# Tuning a minibinder against an SCP2 domain

A phenylalanine sits on a helix of our target, an SCP2 domain-containing protein, with its aromatic ring among leucines and a strand nearby. The starting minibinder covers this site with two helices and an N-terminal loop.

Target sequence: MNLQMKIKEKNKASRPTKSNPPDGTAVTVVSASDHASANADGLQSDKIFEEISRCVHKTGDQLVSKVNAVFQWDIMDGGKIVAQWTLDLKTGSGEVYRGASRKPANTMFILSEHDFMELALGKIKPQKAFLIGKVKVKGNLLLSHKLETILKEYMKG

Starting binder: MPSYFFDKDLTEPTIEELEKAVKYFERLYKKYKKEIEGDPDLYKFILELYNAYKERLEEAKKEEAQQ

Folding the sequences together gives this model.
């Protein structure tokens, strides 16, 4: 899977985040937010959504044109939501953000952190995950296939 | 959206659940026929899932009839 290859390259490079240019004023607040996220004790799935976010930043106009939909993930652990992410490929040039979708989602995915990472690493195929109930999908299943196909194309290194 | 089917864990589905799954794919195909038929990868993806659920349903019905 292309996502699997992108994750491995990112982890091996081991470079810290591409820094935001320091404006001086906003950077201090962000740097002080240990519990906000970015680096430390976050889920491995967070890194995948951050990579998708970088892809949307670079090619979002094309992604929006081809997909034209809003997607939400509920990431589960122990029966509880431990993270939510939204990919808006319908508005503007696209956006990835934490939390439930602000606009109606066309497709929602509910799956455990473990199963999300197995899908992202290519350890299980999406068709099998759907068939054995590891991924619960609300909405338009066609859009999920379209999204996977397009992310694989646009996230190639 | 014809989506409700995928809120359910189908690891060990009943015949009723398998019938709902098959019906979901039939409605999905009918609603989005032009899009599905116009995209070979999408057609293959949907057909593989539909056939898998249909085969599971047929197997479950045969087992019930033999018991």
């Amino acid at each position: 899977m292309n996502l699997q290859m992108k994750i491995k390259e990112k982890n091996k490079a081991s470079r810290p985040t591409k820094s935001n240019p320091p404006d001086g004023t906003a950077v201090t607040v962000v740097s002080a937010s240990d519990h906000a996220s970015a680096n430390a004790d976050g889920l491995q799935s967070d890194k995948i959504f951050e990579e998708i976010s970088r892809c949307v930043h670079k090619t979002g106009d094309q992604l929006v044109s081809k997909v034209n939909a809003v997607f939400q993930w509920d990431i589960m652990d122990g029966g509880k939501i431990v993270a939510q992410w939204t990919l808006d490929l319908k508005t503007g040039s696209g956006e990835v953000y934490r939390g439930a979708s602000r606009k109606p989602a066309n497709t929602m995915f509910i799956l455990s952190e473990h199963d999300f990472m197995e899908l992202a690493l290519g350890k299980i195929k999406p068709q099998k995950a759907f068939l054995i109930g590891k991924v619960k999908v609300k909405g338009n299943l066609l859009l999920s296939h379209k999204l996977e196909t397009i992310l694989k194309e646009y996230m190639k290194g | 959206m014809p989506s409700y089917f995928f809120d359910k864990d189908l690891t060990e589905p009943t015949i009723e659940e398998l019938e709902k799954a098959v019906k979901y794919f039939e409605r999905l195909y009918k609603k989005y026929k032009k899009e599905i038929e116009g995209d070979p990868d999408l057609y293959k993806f949907i057909l593989e899932l539909y056939n898998a659920y249909k085969e599971r349903l047929e197997e479950a019905k045969k087992e019930e009839a033999q018991q």

All structures and binding effects here are computed, and none has been checked at the bench. Each mutant is made from the best design so far, the incumbent, and compared with it. Mutations are always in the 67-residue binder, so residues numbered above 67, such as that phenylalanine, Phe130, are the target's.

## Thr11Trp and Phe45Ser

What happens when the loop gains an aromatic side chain and helix 2 loses one? Thr11 grazes the target's Ile132, while Phe45 lies against Gln127, Phe130, Leu141 and His145.

Predicted binding is about the same, and the incumbent stays. The binder sits differently, with Trp11 against Lys128 and Leu131 and Ser45 just reaching Thr149. The new packing may offset the lost ring.

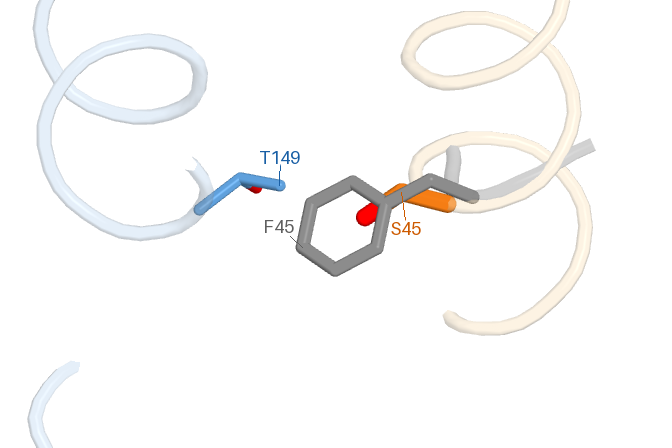
Phe45Ser near target Thr149, with the old binder laid onto the new pose; the old side chain is gray, the new one orange and target residues blue. Throughout, dashed lines are the polar contacts of just the one model drawn; the text counts only contacts that most of the models share.

## Lys8Glu and Phe45Leu

Can leucine take over from Phe45 while a loop charge is reversed? Lys8 brushes the target's Lys136, and Phe45 reaches from Phe130 to His145.

This mutant is predicted to bind worse. It has no reliable placement on the target, so there are no contacts to read, but leucine may be too small to span the patch.

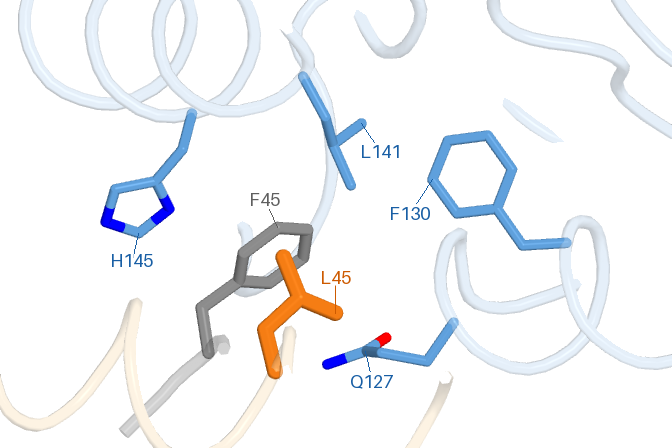
Phe45Leu with target Gln127, Phe130, Leu141 and His145.

## Pro2Ala and Leu42Glu

How does a charge on helix 2 fare alongside a more flexible N-terminus? Leu42 rests on the target's Leu142 and His145, and Pro2 only skims Gly139.

The pair is predicted to diminish binding, and the binder's position becomes uncertain. Burying a carboxylate against leucine is a plausible cost, though the proline may matter too.

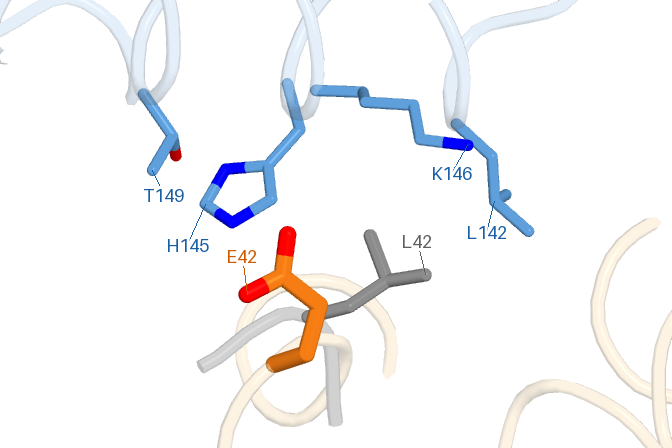
Leu42Glu with target Leu142, His145, Lys146 and Thr149.

## Tyr32Ile and Leu42Asn

What if two neighbors of the target's Leu142 change together? Tyr32 meets it from helix 1, also touching Asn140, and Leu42 meets it from helix 2.

The prediction is for worse binding, with no trustworthy arrangement of the complex. A shorter side chain and a polar amide probably cover Leu142 less well.

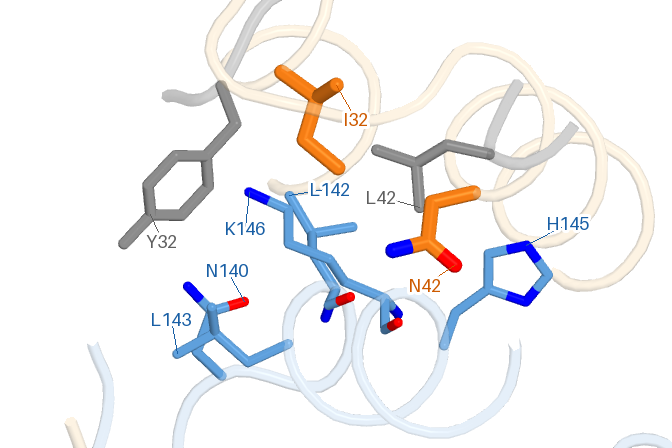
Leu42Asn and Tyr32Ile, laid onto the earlier design's pose, with target Asn140, Leu142, Leu143, His145 and Lys146.

## Tyr32Trp and Leu49Tyr

What does extra bulk on both helices do? Tyr32 contacts the target's Asn140 and Leu142, while Leu49 nestles among Gln127, Phe130 and Leu131.

These mutations are predicted to diminish binding sharply. No dependable pose emerges, and either larger side chain could be crowding an already close fit.

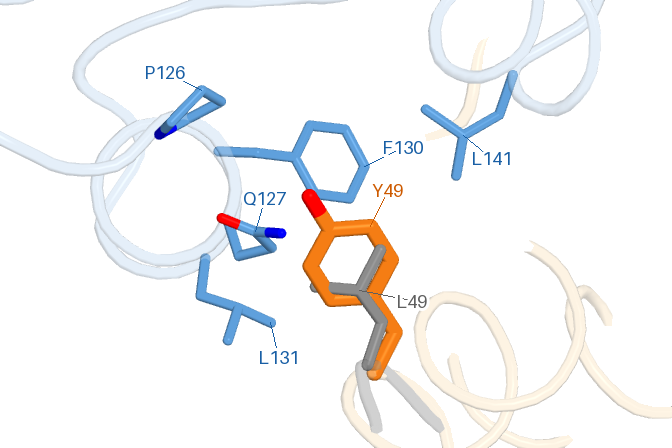
Leu49Tyr with target Pro126, Gln127, Phe130, Leu131 and Leu141.

## Met1Glu

Does it matter if the binder's first residue turns acidic? Met1 leans on Gly139 in a target loop.

Predicted binding is essentially unchanged, so the mutation is not kept. Glu1 finds no lasting partner, which suggests that the methionine contact contributes little.

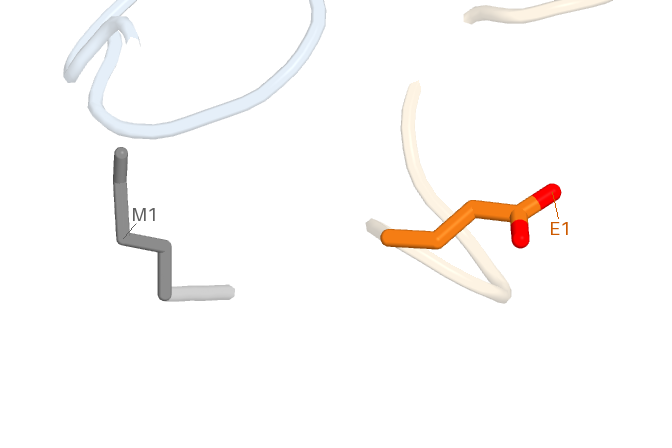
Met1Glu, with the old binder laid onto the new pose and no target residue close enough to draw.

## Leu42Tyr and Arg56Ala

What comes of enlarging one side chain on helix 2 and trimming another? Leu42 touches the target's Leu142 and His145, and Arg56 hydrogen-bonds to the backbone of Leu131.

The mutant is predicted to bind worse and cannot be placed with confidence. Alanine cannot make the arginine's bond and tyrosine may fit poorly, so either could be responsible.

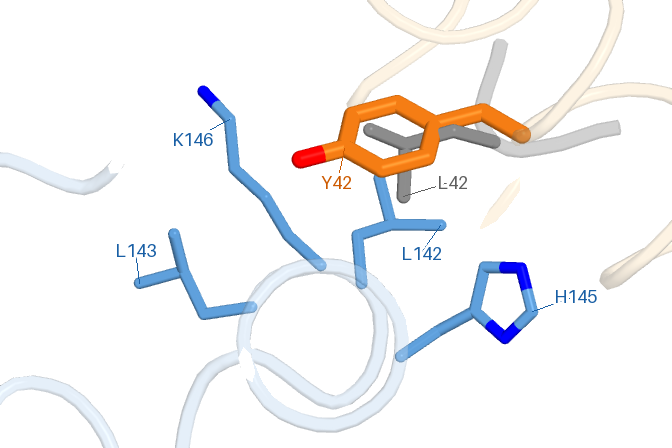
Leu42Tyr with target Leu142, Leu143, His145 and Lys146.

## Met1Glu and Ile46Tyr

How does Met1Glu behave when paired with a new ring on helix 2? Met1 lies on the target's Gly139, and Ile46 on Leu142.

Together they are predicted to boost binding greatly, and both enter the new incumbent. Tyr46 keeps the Leu142 contact, Glu1 has no steady partner, and the binder's Asp41 gains a hydrogen bond to His145. Since Met1Glu alone makes little difference, tyrosine is the likely driver, perhaps by adjusting how the helix sits.

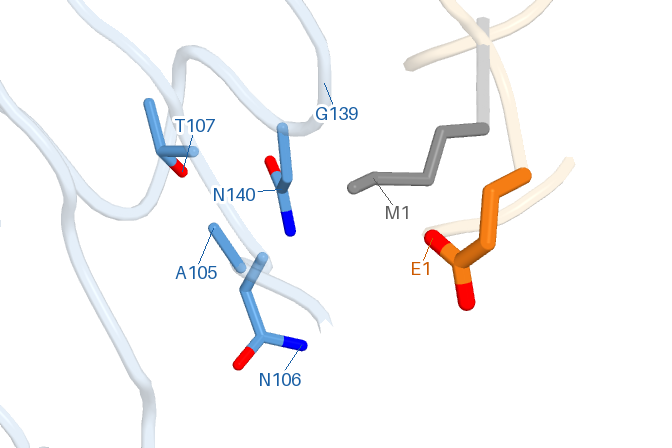
Met1Glu with target Ala105, Asn106, Thr107, Gly139 and Asn140.

## Phe6Tyr and Leu28Met

What do two conservative swaps do? Phe6, in the loop, lightly touches the target's Phe130 and Lys136, while Leu28 on helix 1 presses against Leu142.

Binding is predicted to be far worse, and the pose is uncertain. The added hydroxyl may be hard to bury, or flexible methionine may pack less snugly than leucine.

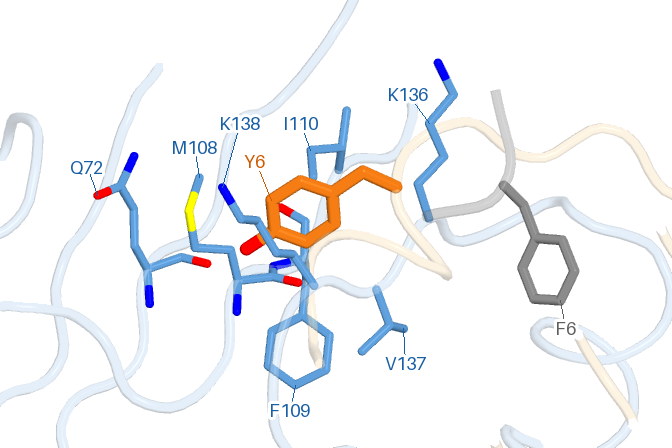
Phe6Tyr, laid onto the earlier design's pose, with target residues including Ile110, Lys136, Val137 and Lys138.

## Tyr4Leu

How does leucine compare with tyrosine beside the target's strand? Tyr4, in the binder's loop, makes only glancing contact with Val137, Lys138 and Gly139.

This mutant is predicted to bind better and becomes the incumbent. Leu4 forms a backbone-to-backbone hydrogen bond with Val137, and Pro2 forms one with Gly139. Phe5 settles on Lys136, though Phe25 leaves Leu141. Because the new bonds use main-chain atoms, leucine probably helps by letting the loop lie along the strand.

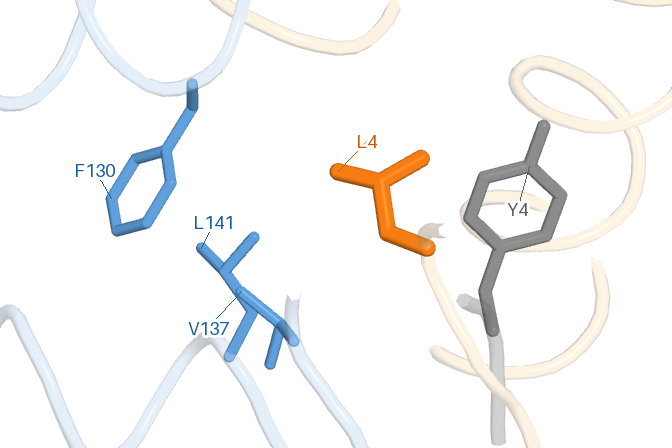
Tyr4Leu with target Phe130, Val137 and Leu141.

## Tyr53Arg and Arg56Ala

What if helix 2 carries its arginine a turn earlier? Tyr53 rests on the target's Leu131 and hydrogen-bonds to the backbones of Phe130 and Leu131. Arg56 also bonds to the Leu131 backbone.

The swap is predicted to diminish binding substantially. Arg53 keeps both interactions with Leu131 but not the Phe130 bond, and Ala56 has no stable contact. Phe25 regains Leu141, while Phe45 loses a contact with Leu142. The lost hydrogen bonds may loosen this end of the helix.

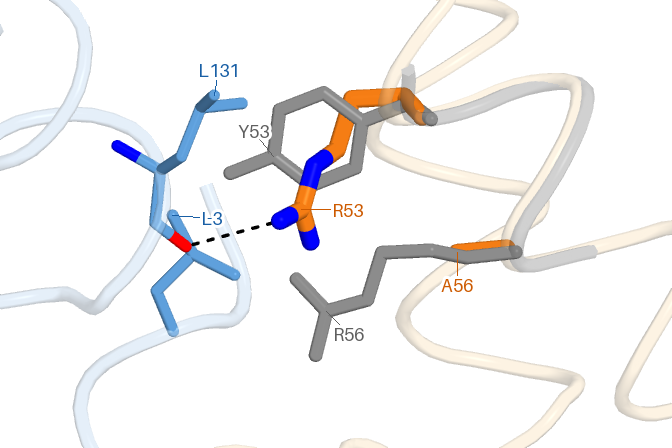
Tyr53Arg and Arg56Ala with target Leu3 and Leu131, the old binder laid onto the new pose.

## Leu4Tyr and Pro13Ser

What follows from restoring Tyr4 and replacing a loop proline? Leu4 pairs with the backbone of the target's Val137, whereas Pro13 has no regular contact with the target.

The result is predicted to bind far better and takes over as incumbent. Tyr4 makes a backbone bond with Gly139, Glu1 bonds to Asn140, Phe5 reaches Val137 and Phe6 meets Phe130. Pro2 loses its Gly139 bond, and Leu28 and Tyr32 leave Asn140.

Only Ser13 distinguishes this design from the incumbent before Tyr4Leu, so the gain points to Pro13Ser. Removing proline's rigid ring may free the loop to settle against the target.

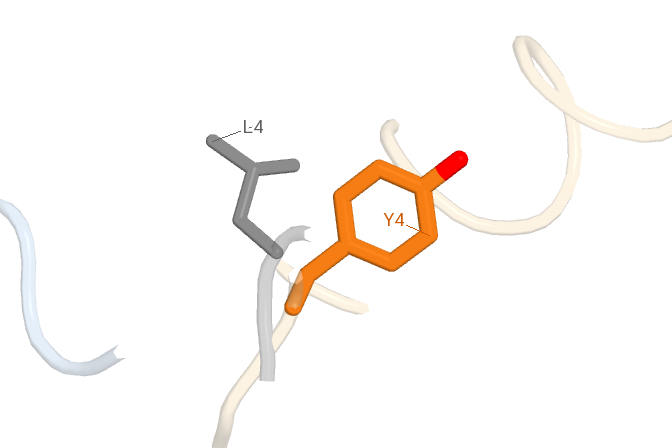
Leu4Tyr, with the old binder laid onto the new pose and no target residue near enough to show.

## Phe6Leu and Leu49Ile

Does shape matter when both replacements stay hydrophobic? Phe6 now lies against the target's Phe130 and Leu141 and pairs with the Val137 backbone. Leu49 touches Gln127, Phe130 and Leu131.

Much worse binding is predicted. Leu6 keeps Val137 and Leu141 but loses Phe130, and Ile49 trades Leu131 for Leu141. Lost ring packing or isoleucine's different branching may outweigh the contacts gained, Tyr46 with Leu142 and Glu48 with Gln127.

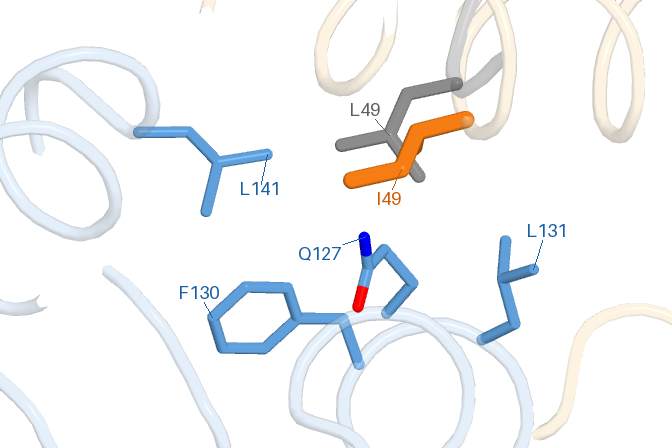
Leu49Ile with target Gln127, Phe130, Leu131 and Leu141.

## Phe5Ile

How does isoleucine fare at the neighboring loop position? Phe5 spreads across the target's strand residues Ile110, Lys136, Val137 and Lys138.

This single mutation is predicted to diminish binding greatly. Ile5 reaches only the lysines, and the hydrogen bonds from Glu1 to Asn140 and Tyr4 to Gly139 disappear. The broad ring seems to anchor the whole N-terminal segment.

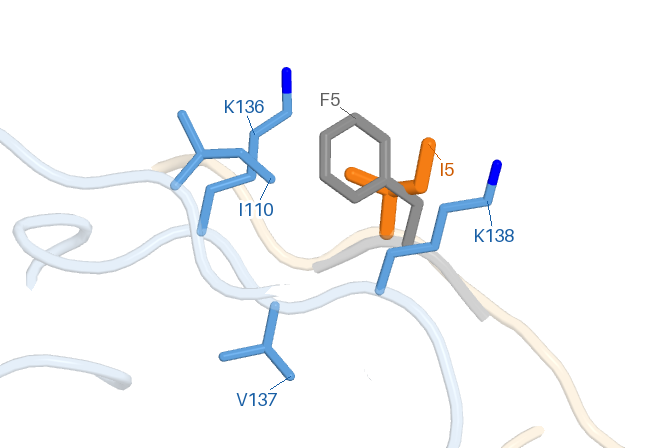
Phe5Ile with target Ile110, Lys136, Val137 and Lys138.

## Phe6Lys and Phe25Tyr

What happens when polar groups approach the target's Leu141? Phe6 in the loop and Phe25 on helix 1 both touch it, and Phe6 also engages Phe130 and Val137.

The mutant is predicted to bind far worse. Tyr25 stays on Leu141, while Lys6 lies along Phe130 and Leu131, bonding to the Leu131 backbone instead of Val137. Tyr46 gains Leu142, but Phe5 loses Val137 and Asp41 loses His145. Lysine may draw the loop off the strand, although a cost from Tyr25 cannot be excluded.

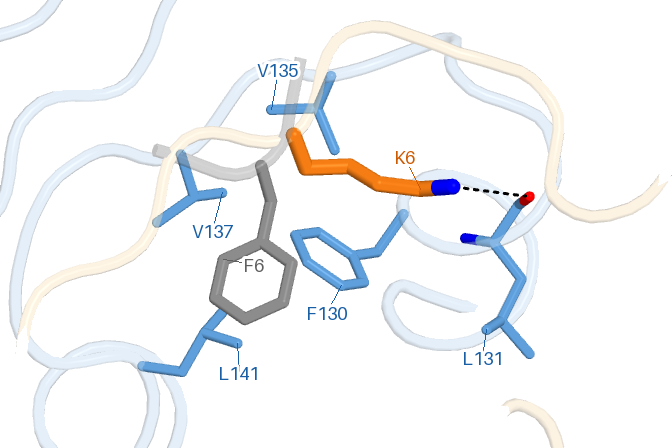
Phe6Lys with target Phe130, Leu131, Val135, Val137 and Leu141.

## Asp41Leu

What is the effect of turning a polar contact on helix 2 nonpolar? Asp41 hydrogen-bonds to the target's His145.

Predicted binding holds roughly level, and the incumbent stays. Leu41 merely brushes His145, while Tyr46 picks up Leu142. The hydrogen bond may be worth little, or the added packing may compensate.

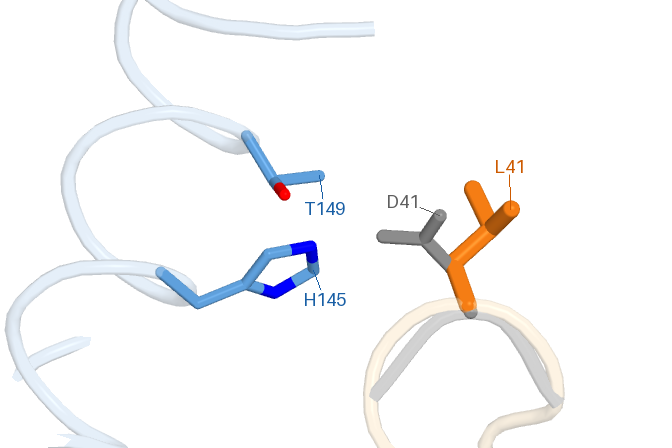
Asp41Leu with target His145 and Thr149.

## What this target wants

The best design carries Met1Glu, Pro13Ser and Ile46Tyr. It is predicted to bind far better than the start, with a confidently modeled interface.

Final binder: EPSYFFDKDLTESTIEELEKAVKYFERLYKKYKKEIEGDPDLYKFYLELYNAYKERLEEAKKEEAQQ

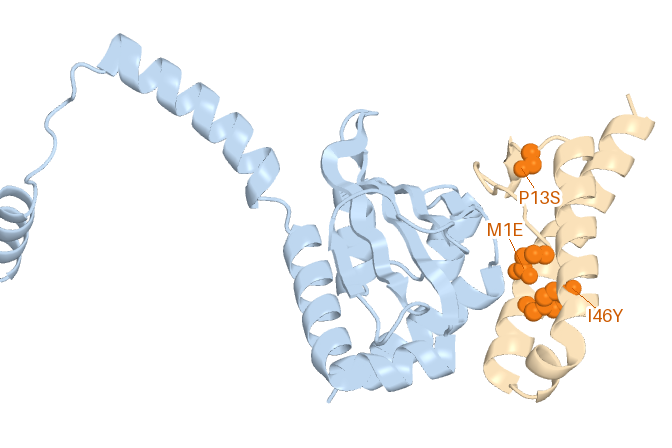
The final complex, with the target pale blue, the binder pale orange and side chains that differ from the start as orange spheres.

The predictions favor a binder loop that runs along the target's strand, making backbone hydrogen bonds to Val137 and Gly139. Phenylalanine at position 5 has the most direct support. Phe6, against Phe130 and Leu141, also looks worth keeping, though it is only ever changed in pairs. Away from the interface, serine is favored over proline at position 13.

On the helices, the predictions favor close hydrophobic packing: Leu28, Tyr32 and Leu42 around the target's Leu142, Phe45 on Leu141 and His145, and Leu49 and Tyr53 at Phe130. That evidence also comes from paired mutations. Tyrosine is favored at position 46, perhaps indirectly, since it has no steady target contact in the final model. Positions 1 and 41 are more tolerant.

The changes to avoid are those that accompany worse predicted binding: removing the rings at positions 5, 6 and 53, adding polarity at 6, putting polar or bulky residues at 42, and reshaping Leu49.